# Design review of an antibody Fv against a putative gamma-glutamylcyclotransferase

The site on this target, a putative gamma-glutamylcyclotransferase from Chloroflexota, posed a problem of mixed chemistry. Across its helices, strands and loops, aliphatic and aromatic side chains lay among charged and small polar ones. A binder had to cover the nonpolar surface without leaving polar groups stripped of water and unpartnered.

Target sequence: MFNILFTYGTLQYPDVQQAVFGRVTQMTPDILDGFIKEQIVLGDNSYPIIRQNPKTFVIGKRMQVTPEELVLIDRYETSAYRRIRVTLRSGLSAWVYCE

Starting Fv: VH: QVQLVQSGAEVKKPGSSVKVSCKASGGTFSSLVFSWVRQAPGQGLEWMGGIKASLGRANYAQKFQGRVTITADESTSTAYMELSSLRSEDTAVYYCARWDKGYRALDFWGQGTLVTVSS VL: DIQMTQSPSSLSASVGDRVTITCRASQSVMKFRNWYQQKPGKAPKLLIYAASSLQSGVPSRFSGSGSGTDFTLTISSLQPEDFATYYCQQGFIEPYTFGQGTKVEIK

Computed backbone of the complex, before any changes:
Amino acid sequence: MFNILFTYGTLQYPDVQQAVFGRVTQMTPDILDGFIKEQIVLGDNSYPIIRQNPKTFVIGKRMQVTPEELVLIDRYETSAYRRIRVTLRSGLSAWVYCE
Amino acid sequence: QVQLVQSGAEVKKPGSSVKVSCKASGGTFSSLVFSWVRQAPGQGLEWMGGIKASLGRANYAQKFQGRVTITADESTSTAYMELSSLRSEDTAVYYCARWDKGYRALDFWGQGTLVTVSS
Amino acid sequence: DIQMTQSPSSLSASVGDRVTITCRASQSVMKFRNWYQQKPGKAPKLLIYAASSLQSGVPSRFSGSGSGTDFTLTISSLQPEDFATYYCQQGFIEPYTFGQGTKVEIK
């Protein structure tokens, strides 16, 4: 059994995928409508977040992950994010991490 | 800058519980991510768990799952760590620290709270 | 959980010495390699984050290097205020585990 995860940040990178859940997976471009992507800058680093905003959208990629892989990804995304269910522009139901 | 001030030292009996507080000042409390780290006497540092204040969702290291509860109270700008079923090996200094999502590091630390568990 | 193995557990050195402390992670932690300094009776202090970035106020004699699995903290010329215990930590995946520490003592 597998889930669809929509990612707009570092999980798009193959080296991150390999380190987090032990494989590199095929990714497909997709869009999340009704959200806006913002960049949070702290010192020399930055990271993306998304928030609801009915007037815009977020460009990202979707991938297939197992429930076990989602547990590992949760540990990477940490308690700083929550995982919610969304419908992508493609019509697919997916998980996404947001604040 | 963020400052973290913890509650005072406690002496506890085995089997009881302790609740340590961590009051934050500076920054926006709802945006803070806290970690709790302990250090037994003469020993190293051990990450116990963390919480994002606005979400109220805590994650725990497996070793502490079931005995530790981490919470946050926005109205008092205070995070809490409660450890139950105390044993002598829980004698340690307990630190709260801010997790910086960008650096992925603990960049500001409370002064620590000594919890002594003696029979 | 990602195991962090730090060596040596202690070392003796003189002011002016080059000191190297090593840390091995049980899997790659990519760039999320942190170093902390702790003096007796005090909370740990962040020295290095993201592999090699110095926290504000940390002297340039401290440097981090290595890979996602084998990395080092180097103090190029040890100063009197550097006698402390040093911890590596991975910031990659919860739980954010620490090495067991390296105590740096005056020779």

All structures and binding outcomes here were computed, and none was measured experimentally. Numbering is sequential along each chain and follows no antibody scheme. Binder residues are marked heavy-chain or light-chain, and all others belong to the target.

Round 1. Light-chain F92L and E94Q changed CDR-L3. The phenylalanine had rested on Ala19, Val20 and Tyr76, while the glutamate had hydrogen-bonded to Arg75 and the Ser79 backbone and touched Thr78. As a result of the pair, predicted affinity increased, and this design became the current lead. The leucine kept Ala19 and Tyr76, the glutamine kept only Arg75, and a salt bridge from light-chain Asp1 to Arg75 disappeared. These losses did not explain the gain.

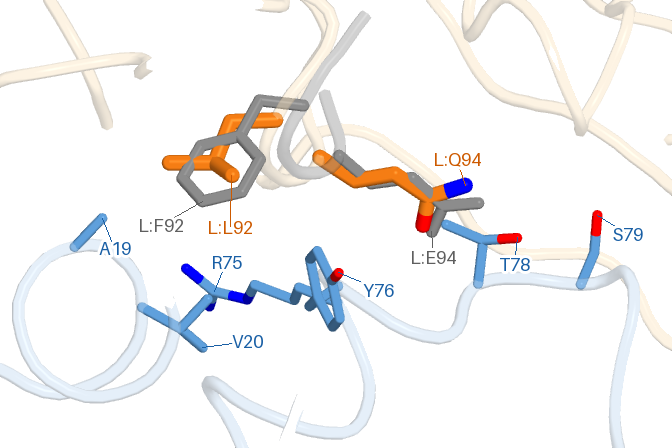
Light-chain F92L and E94Q, with old side chains gray, new ones orange, and target residues including Ala19, Arg75 and Tyr76 blue. These views use one predicted model apiece and draw its polar contacts as dashes; the text follows the consensus of the predictions, so the two can differ.

Round 2. Heavy-chain K52R in CDR-H2 and K101P in CDR-H3 came with light-chain I93M. The first lysine had touched Ala80 and paired with Glu99, the second had met Leu42, Tyr47 and Ala80, and the isoleucine had contacted Val20 and Arg75. Judged against the current lead, the set improved predicted binding and was kept. The arginine retained the salt bridge and reached Leu42 and the Ser79 backbone, the proline held Leu42 and Tyr47, and the methionine added Leu72. Longer reach and a stiffer loop may both have helped.

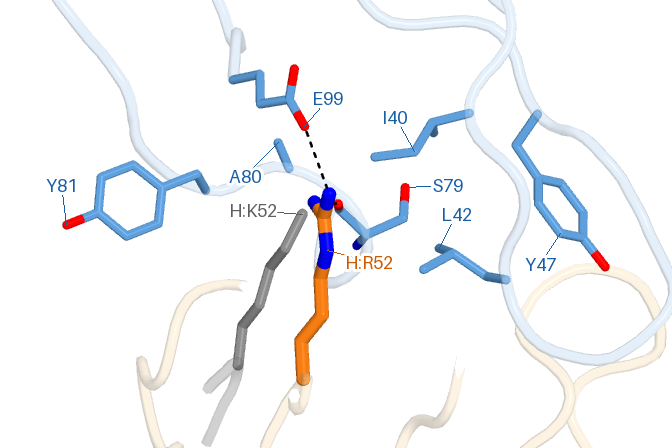
Heavy-chain K52R with target Leu42, Ser79, Ala80 and Glu99.

Round 3. Heavy-chain L55F replaced a CDR-H2 leucine lying against Tyr81, and light-chain F32Y replaced a CDR-L1 residue with no stable contact. The modelled interface was likely about equal to that of the current lead, which stood. The new phenylalanine met Glu99 instead, and the tyrosine found no lasting partner, suggesting an even trade.

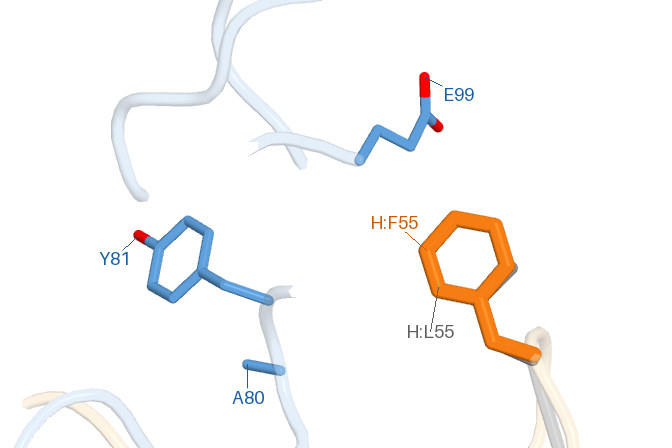
Heavy-chain L55F with target Ala80, Tyr81 and Glu99.

Round 4. Heavy-chain S31D and light-chain M30V altered the first CDR of each chain. The serine had touched Val41 and shared a backbone hydrogen bond with Gly43, and the methionine had covered Asp15, Val16 and Ala19. When introduced together, the changes had little effect on predicted binding and were dropped. The aspartate met Ile40 and the valine reached only Asp15. New contacts elsewhere, including a hydrogen bond from heavy-chain Trp99 to Ser79, may have offset the losses.

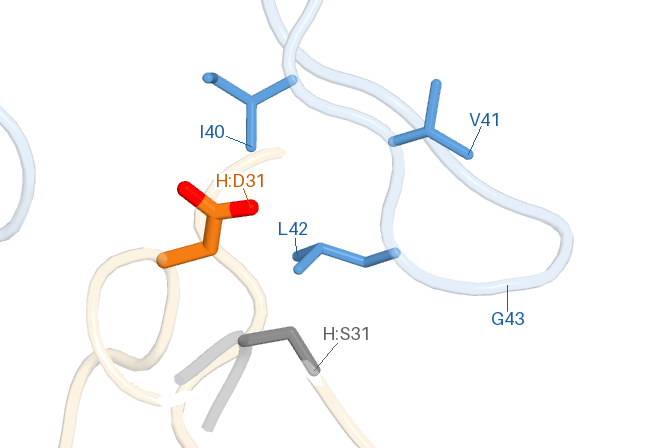
Heavy-chain S31D beside target Ile40 through Gly43.

Round 5. Heavy-chain R52L and L55F were combined with light-chain S28R. The arginine had engaged Leu42, Ser79 and Glu99, the leucine had touched Tyr81, and the serine had grazed Ala19. The combination probably impaired binding severely, by the prediction, and was discarded. No reliable bound structure emerged, so contacts offered no explanation. Since the phenylalanine had been tolerated in round 3, removal of the arginine's polar interactions was a plausible cause.

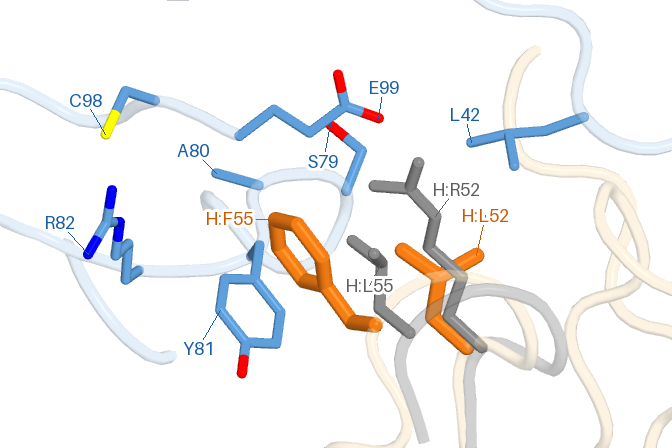
Heavy-chain R52L and L55F, laid onto the earlier design's pose, near target Ser79, Tyr81 and Glu99.

Round 6. Heavy-chain L55F was joined by light-chain Q94E and Y96F. The leucine had contacted Tyr81, the glutamine Arg75 and Thr78, and the tyrosine had hydrogen-bonded to Thr78. With these changes, computed affinity rose, and all were carried forward. Heavy-chain Phe55 spread over Ala80, Tyr81, Arg82 and Glu99, the restored glutamate regained the Ser79 backbone, and light-chain Phe96 leaned on Thr78. Given round 3, the light-chain changes probably contributed, perhaps because a carboxylate suited the exposed backbone and a plain ring suited threonine's methyl group.

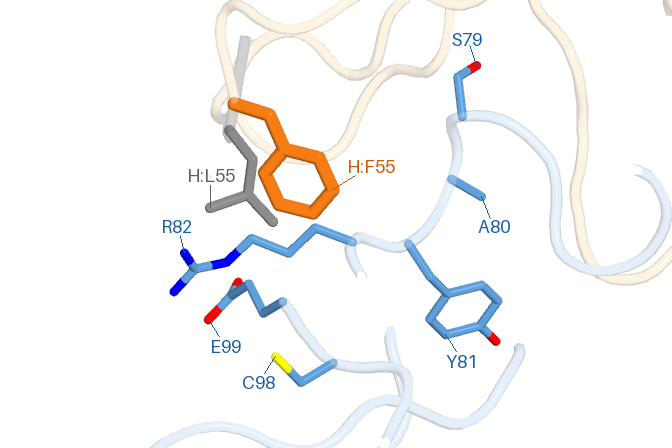
Heavy-chain L55F, with the old binder laid onto the new pose, near target Ala80, Tyr81, Arg82 and Glu99.

Round 7. Heavy-chain V33Y and G102E came with light-chain S28G. The CDR-H1 valine had sat against Ala80, the CDR-H3 glycine had skimmed Asn45, Ser46 and Tyr47, and the serine had brushed Ala19. Compared with the current lead, the set diminished predicted binding and was dropped. The tyrosine hydrogen-bonded to Ser79 and the glutamate met Asn45, but light-chain Glu94 lost its bond to Ser79. The added bulk may have displaced existing contacts.

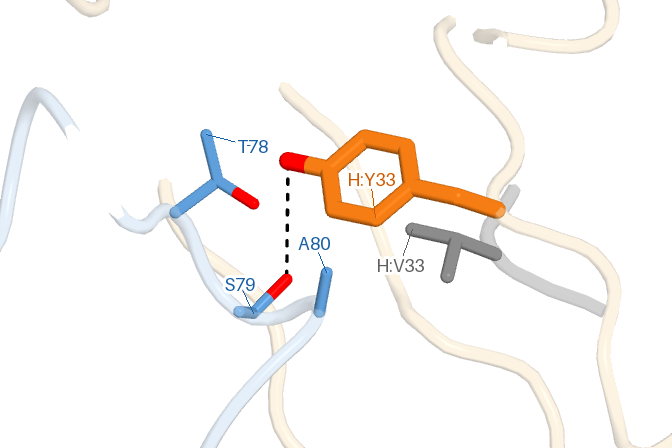
Heavy-chain V33Y with target Thr78, Ser79 and Ala80.

Round 8. Heavy-chain V33S and R104K accompanied light-chain E94R. The valine had touched Ala80, the CDR-H3 arginine had lain against Tyr76 and bonded to its backbone, and the glutamate had engaged Arg75, Thr78 and Ser79. The modelled interface was likely far worse than that of the current lead, which stayed. The serine lost Ala80 and the lysine scarcely reached Tyr76. The new arginine bonded to the backbone of Asp74 but not Ser79. Weakening several holds on one stretch, with added positive charge beside Arg75, could account for the drop.

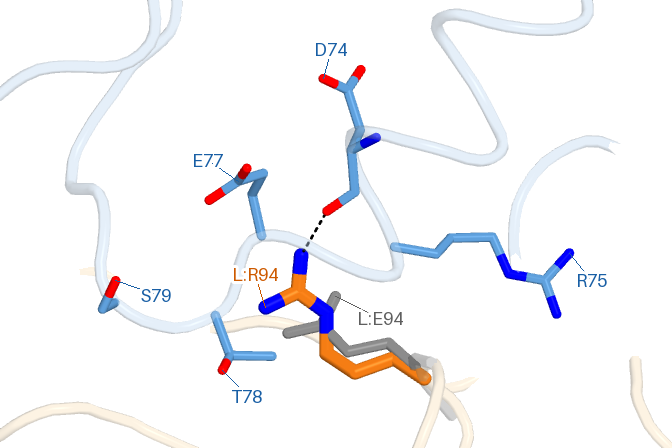
Light-chain E94R with target Asp74, Arg75, Thr78 and Ser79.

Round 9. Heavy-chain D100N and Y103A changed CDR-H3, where the aspartate had hydrogen-bonded to Asn45 and the tyrosine had bonded to Asp44 and touched Asn45. Once introduced, the pair improved predicted binding and was adopted. The asparagine settled against Leu42, the alanine kept Asn45, and light-chain framework Tyr49 gained a hydrogen bond to Asn45. Removing a negative charge near Asp44 may have helped, as may clearing room around Asn45.

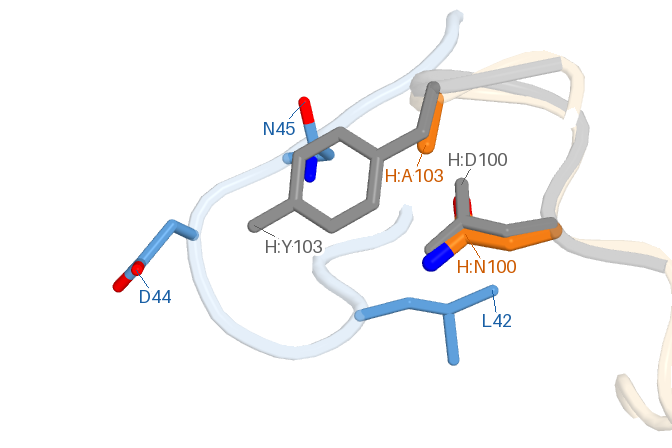
Heavy-chain D100N and Y103A with target Leu42, Asp44 and Asn45.

Round 10. Heavy-chain R52H and A103K were tried with light-chain L92Y. By then the arginine hydrogen-bonded to Tyr47 and the Ala80 backbone, the alanine touched Asn45, and the leucine touched Tyr76. The changes probably impaired binding, as modelled, and were not kept. The histidine touched Ala80 without either bond, the lysine stayed on Asn45, and the tyrosine added bonds to the Ala19 and Val20 backbone. Losing the arginine's bonds may have outweighed those additions.

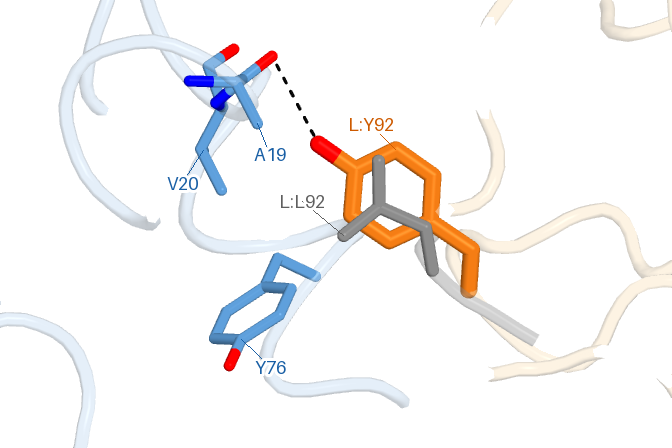
Light-chain L92Y with target Ala19, Val20 and Tyr76.

Round 11. Heavy-chain W99N and G102W came with light-chain L92W. The original tryptophan had pressed on Thr78, the glycine had skirted Asn45 through Tyr47, and the leucine had met Tyr76. As a result of the changes, predicted affinity fell sharply, and the current lead stood. The asparagine hardly reached Thr78, although heavy-chain Trp102 met Asn45 and light-chain Trp92 added Ala19 and Val20. Uncovering Thr78 and crowding the glycine's position were both plausible causes.

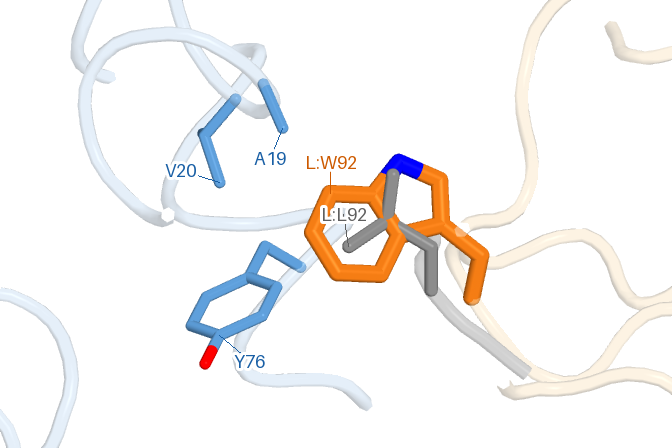
Light-chain L92W with target Ala19, Val20 and Tyr76.

Round 12. Heavy-chain R52H and R104Y were combined with light-chain E94I. The outgoing residues had hydrogen-bonded to the target backbone at Ala80, Tyr76 and Ser79, respectively. Against the current lead, the set weakened predicted binding and was dropped. All those bonds vanished, though the histidine still touched Ala80, the tyrosine made its own bond to Tyr76, and the isoleucine kept the backbone pairing with Arg75. Packing apparently could not replace side chains that satisfied the target's backbone.

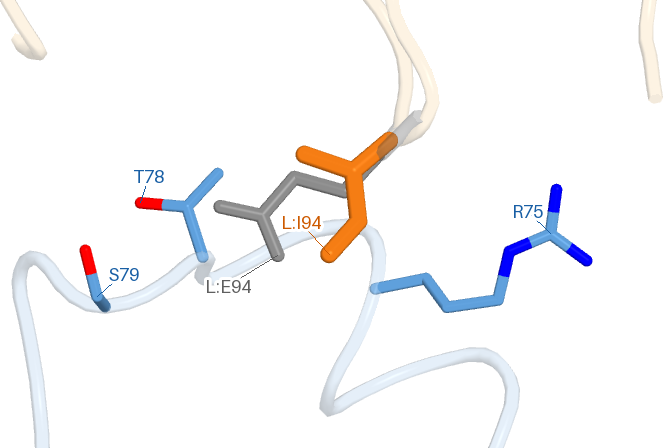
Light-chain E94I with target Arg75, Thr78 and Ser79.

Round 13. Heavy-chain S31D and P101V accompanied light-chain F96L. The serine had grazed Ile40 and Tyr47, the proline had rested on Tyr47 and Ala80, and the phenylalanine on Thr78. The computed interface was likely on a par with the current lead's, so nothing was adopted. The valine preserved the proline's contacts, suggesting that a compact nonpolar residue sufficed. The aspartate formed a salt bridge with Arg51 but approached the like charge of Glu99, and the leucine lost Thr78, so the effects may have cancelled.

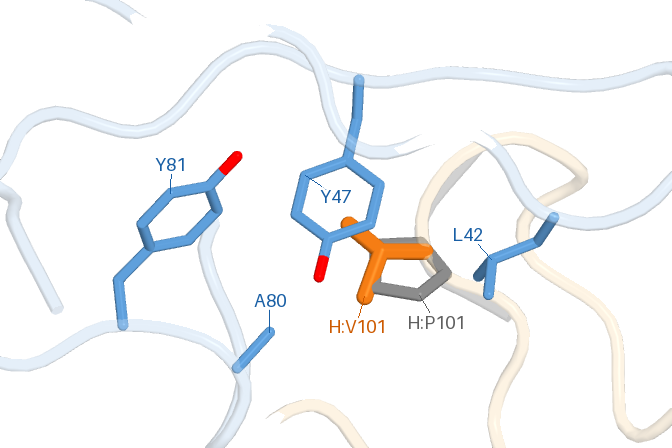
Heavy-chain P101V with target Leu42, Tyr47, Ala80 and Tyr81.

Round 14. Heavy-chain R57L replaced a CDR-H2 arginine with no persistent contact, and heavy-chain N100W replaced the asparagine against Leu42. Placed in this binder, the pair greatly impaired predicted binding and was discarded. The leucine only brushed Ser79. The tryptophan bonded to the Leu42 backbone and touched Asn45, which lost its contact with heavy-chain Ala103 and its bond to light-chain Tyr49. The large ring may have disrupted that arrangement, though an indirect role for the arginine remained possible.

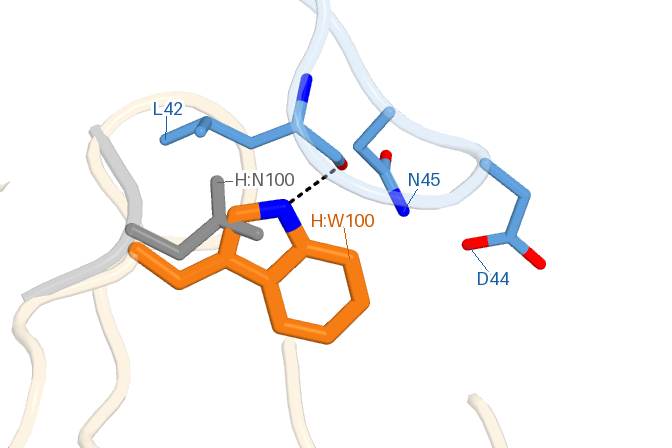
Heavy-chain N100W with target Leu42, Asp44 and Asn45.

Round 15. Heavy-chain R52S, N59S and G102Y replaced the arginine bonded to Tyr47 and Ala80, a CDR-H2 asparagine against Ser79, and the glycine near Asn45. Binding probably suffered badly, according to the prediction, and the set was dropped. Both serines made only glancing contact. The tyrosine met Asn45, while heavy-chain Asn100 and Ala103 lost their packing. The serines were plausibly too short and the tyrosine too bulky.

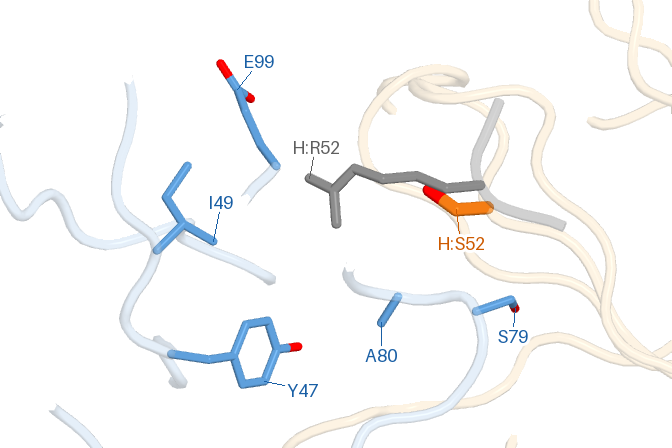
Heavy-chain R52S with target Tyr47, Ser79 and Ala80.

Round 16. Heavy-chain N59P and P101E came with light-chain F96Y. The asparagine had contacted Ser79, the proline Tyr47 and Ala80, and the phenylalanine Thr78. Following these changes, expected affinity decreased, and the current lead remained. The new proline lost Ser79, the tyrosine shifted from Thr78 to Ser79, and the glutamate kept its predecessor's packing but lay close to Glu77. Charge repulsion and poorer cover of Thr78 were possible costs.

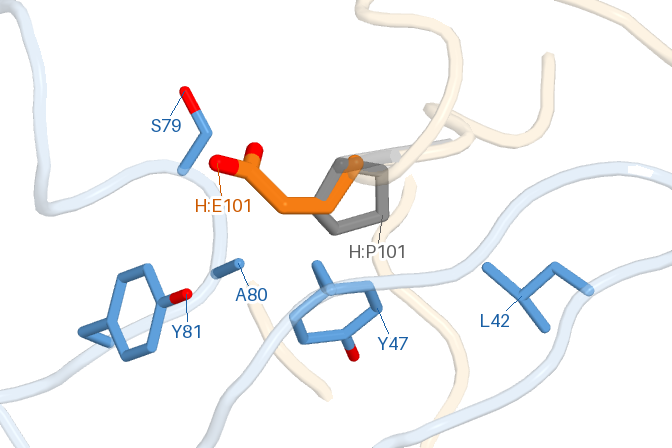
Heavy-chain P101E with target Tyr47, Ala80 and Tyr81.

Round 17. Heavy-chain R98N and G102E were tried with light-chain F96L. The CDR-H3 arginine had leaned on Leu42, the glycine had skimmed Asn45 through Tyr47, and the phenylalanine had covered Thr78. Judged against the current lead, the set reduced predicted binding and was not kept. The asparagine scarcely reached Leu42 and the leucine lost Thr78. The glutamate lay along Asn45 through Tyr47, while Asn45 lost its bond to light-chain Tyr49. Because the leucine had been tolerated in round 13, the heavy-chain changes seemed the likelier cause.

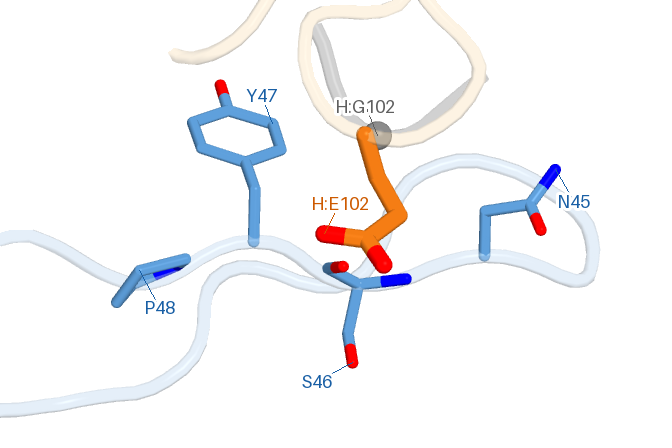
Heavy-chain G102E beside target Asn45 through Pro48.

The best design overall came from round 9 and was predicted to bind far better than the start. It carried heavy-chain K52R, L55F, D100N, K101P and Y103A, and light-chain F92L, I93M and Y96F.

Final Fv: VH: QVQLVQSGAEVKKPGSSVKVSCKASGGTFSSLVFSWVRQAPGQGLEWMGGIRASFGRANYAQKFQGRVTITADESTSTAYMELSSLRSEDTAVYYCARWNPGARALDFWGQGTLVTVSS VL: DIQMTQSPSSLSASVGDRVTITCRASQSVMKFRNWYQQKPGKAPKLLIYAASSLQSGVPSRFSGSGSGTDFTLTISSLQPEDFATYYCQQGLMEPFTFGQGTKVEIK

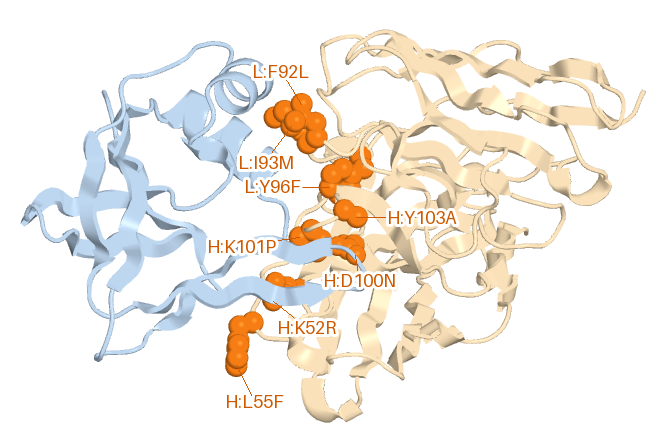
The whole final complex, with the target pale blue, the binder pale orange, and side chains that differ from the start as orange spheres.

Every round combined changes, so the preferences at single positions remained inferences. The predictions favored a binder that followed the target from Arg75 to Ala80 and hydrogen-bonded to its backbone through heavy-chain Arg52 and Arg104 and light-chain Glu94, although glutamine also served in an early lead at the last position. Around those bonds they favored nonpolar packing: heavy-chain Trp99 and light-chain Phe96 on Thr78, light-chain Leu92 and Met93 around Tyr76, heavy-chain Val33 on Ala80, and proline or valine at heavy-chain 101 against Tyr47. Near Leu42 and Asn45 they favored small, neutral residues, namely heavy-chain Asn100, Gly102 and Ala103, with light-chain Tyr49 reaching Asn45.

The predictions disfavored every set that replaced heavy-chain Arg52, Gly102 or Arg104. They also went against sets that introduced large rings at heavy-chain 33 or 100 or light-chain 92, an acid at heavy-chain 101, or arginine or isoleucine at light-chain 94. Larger side chains often gained contacts while others were lost, and the predictions generally favored keeping the existing fit.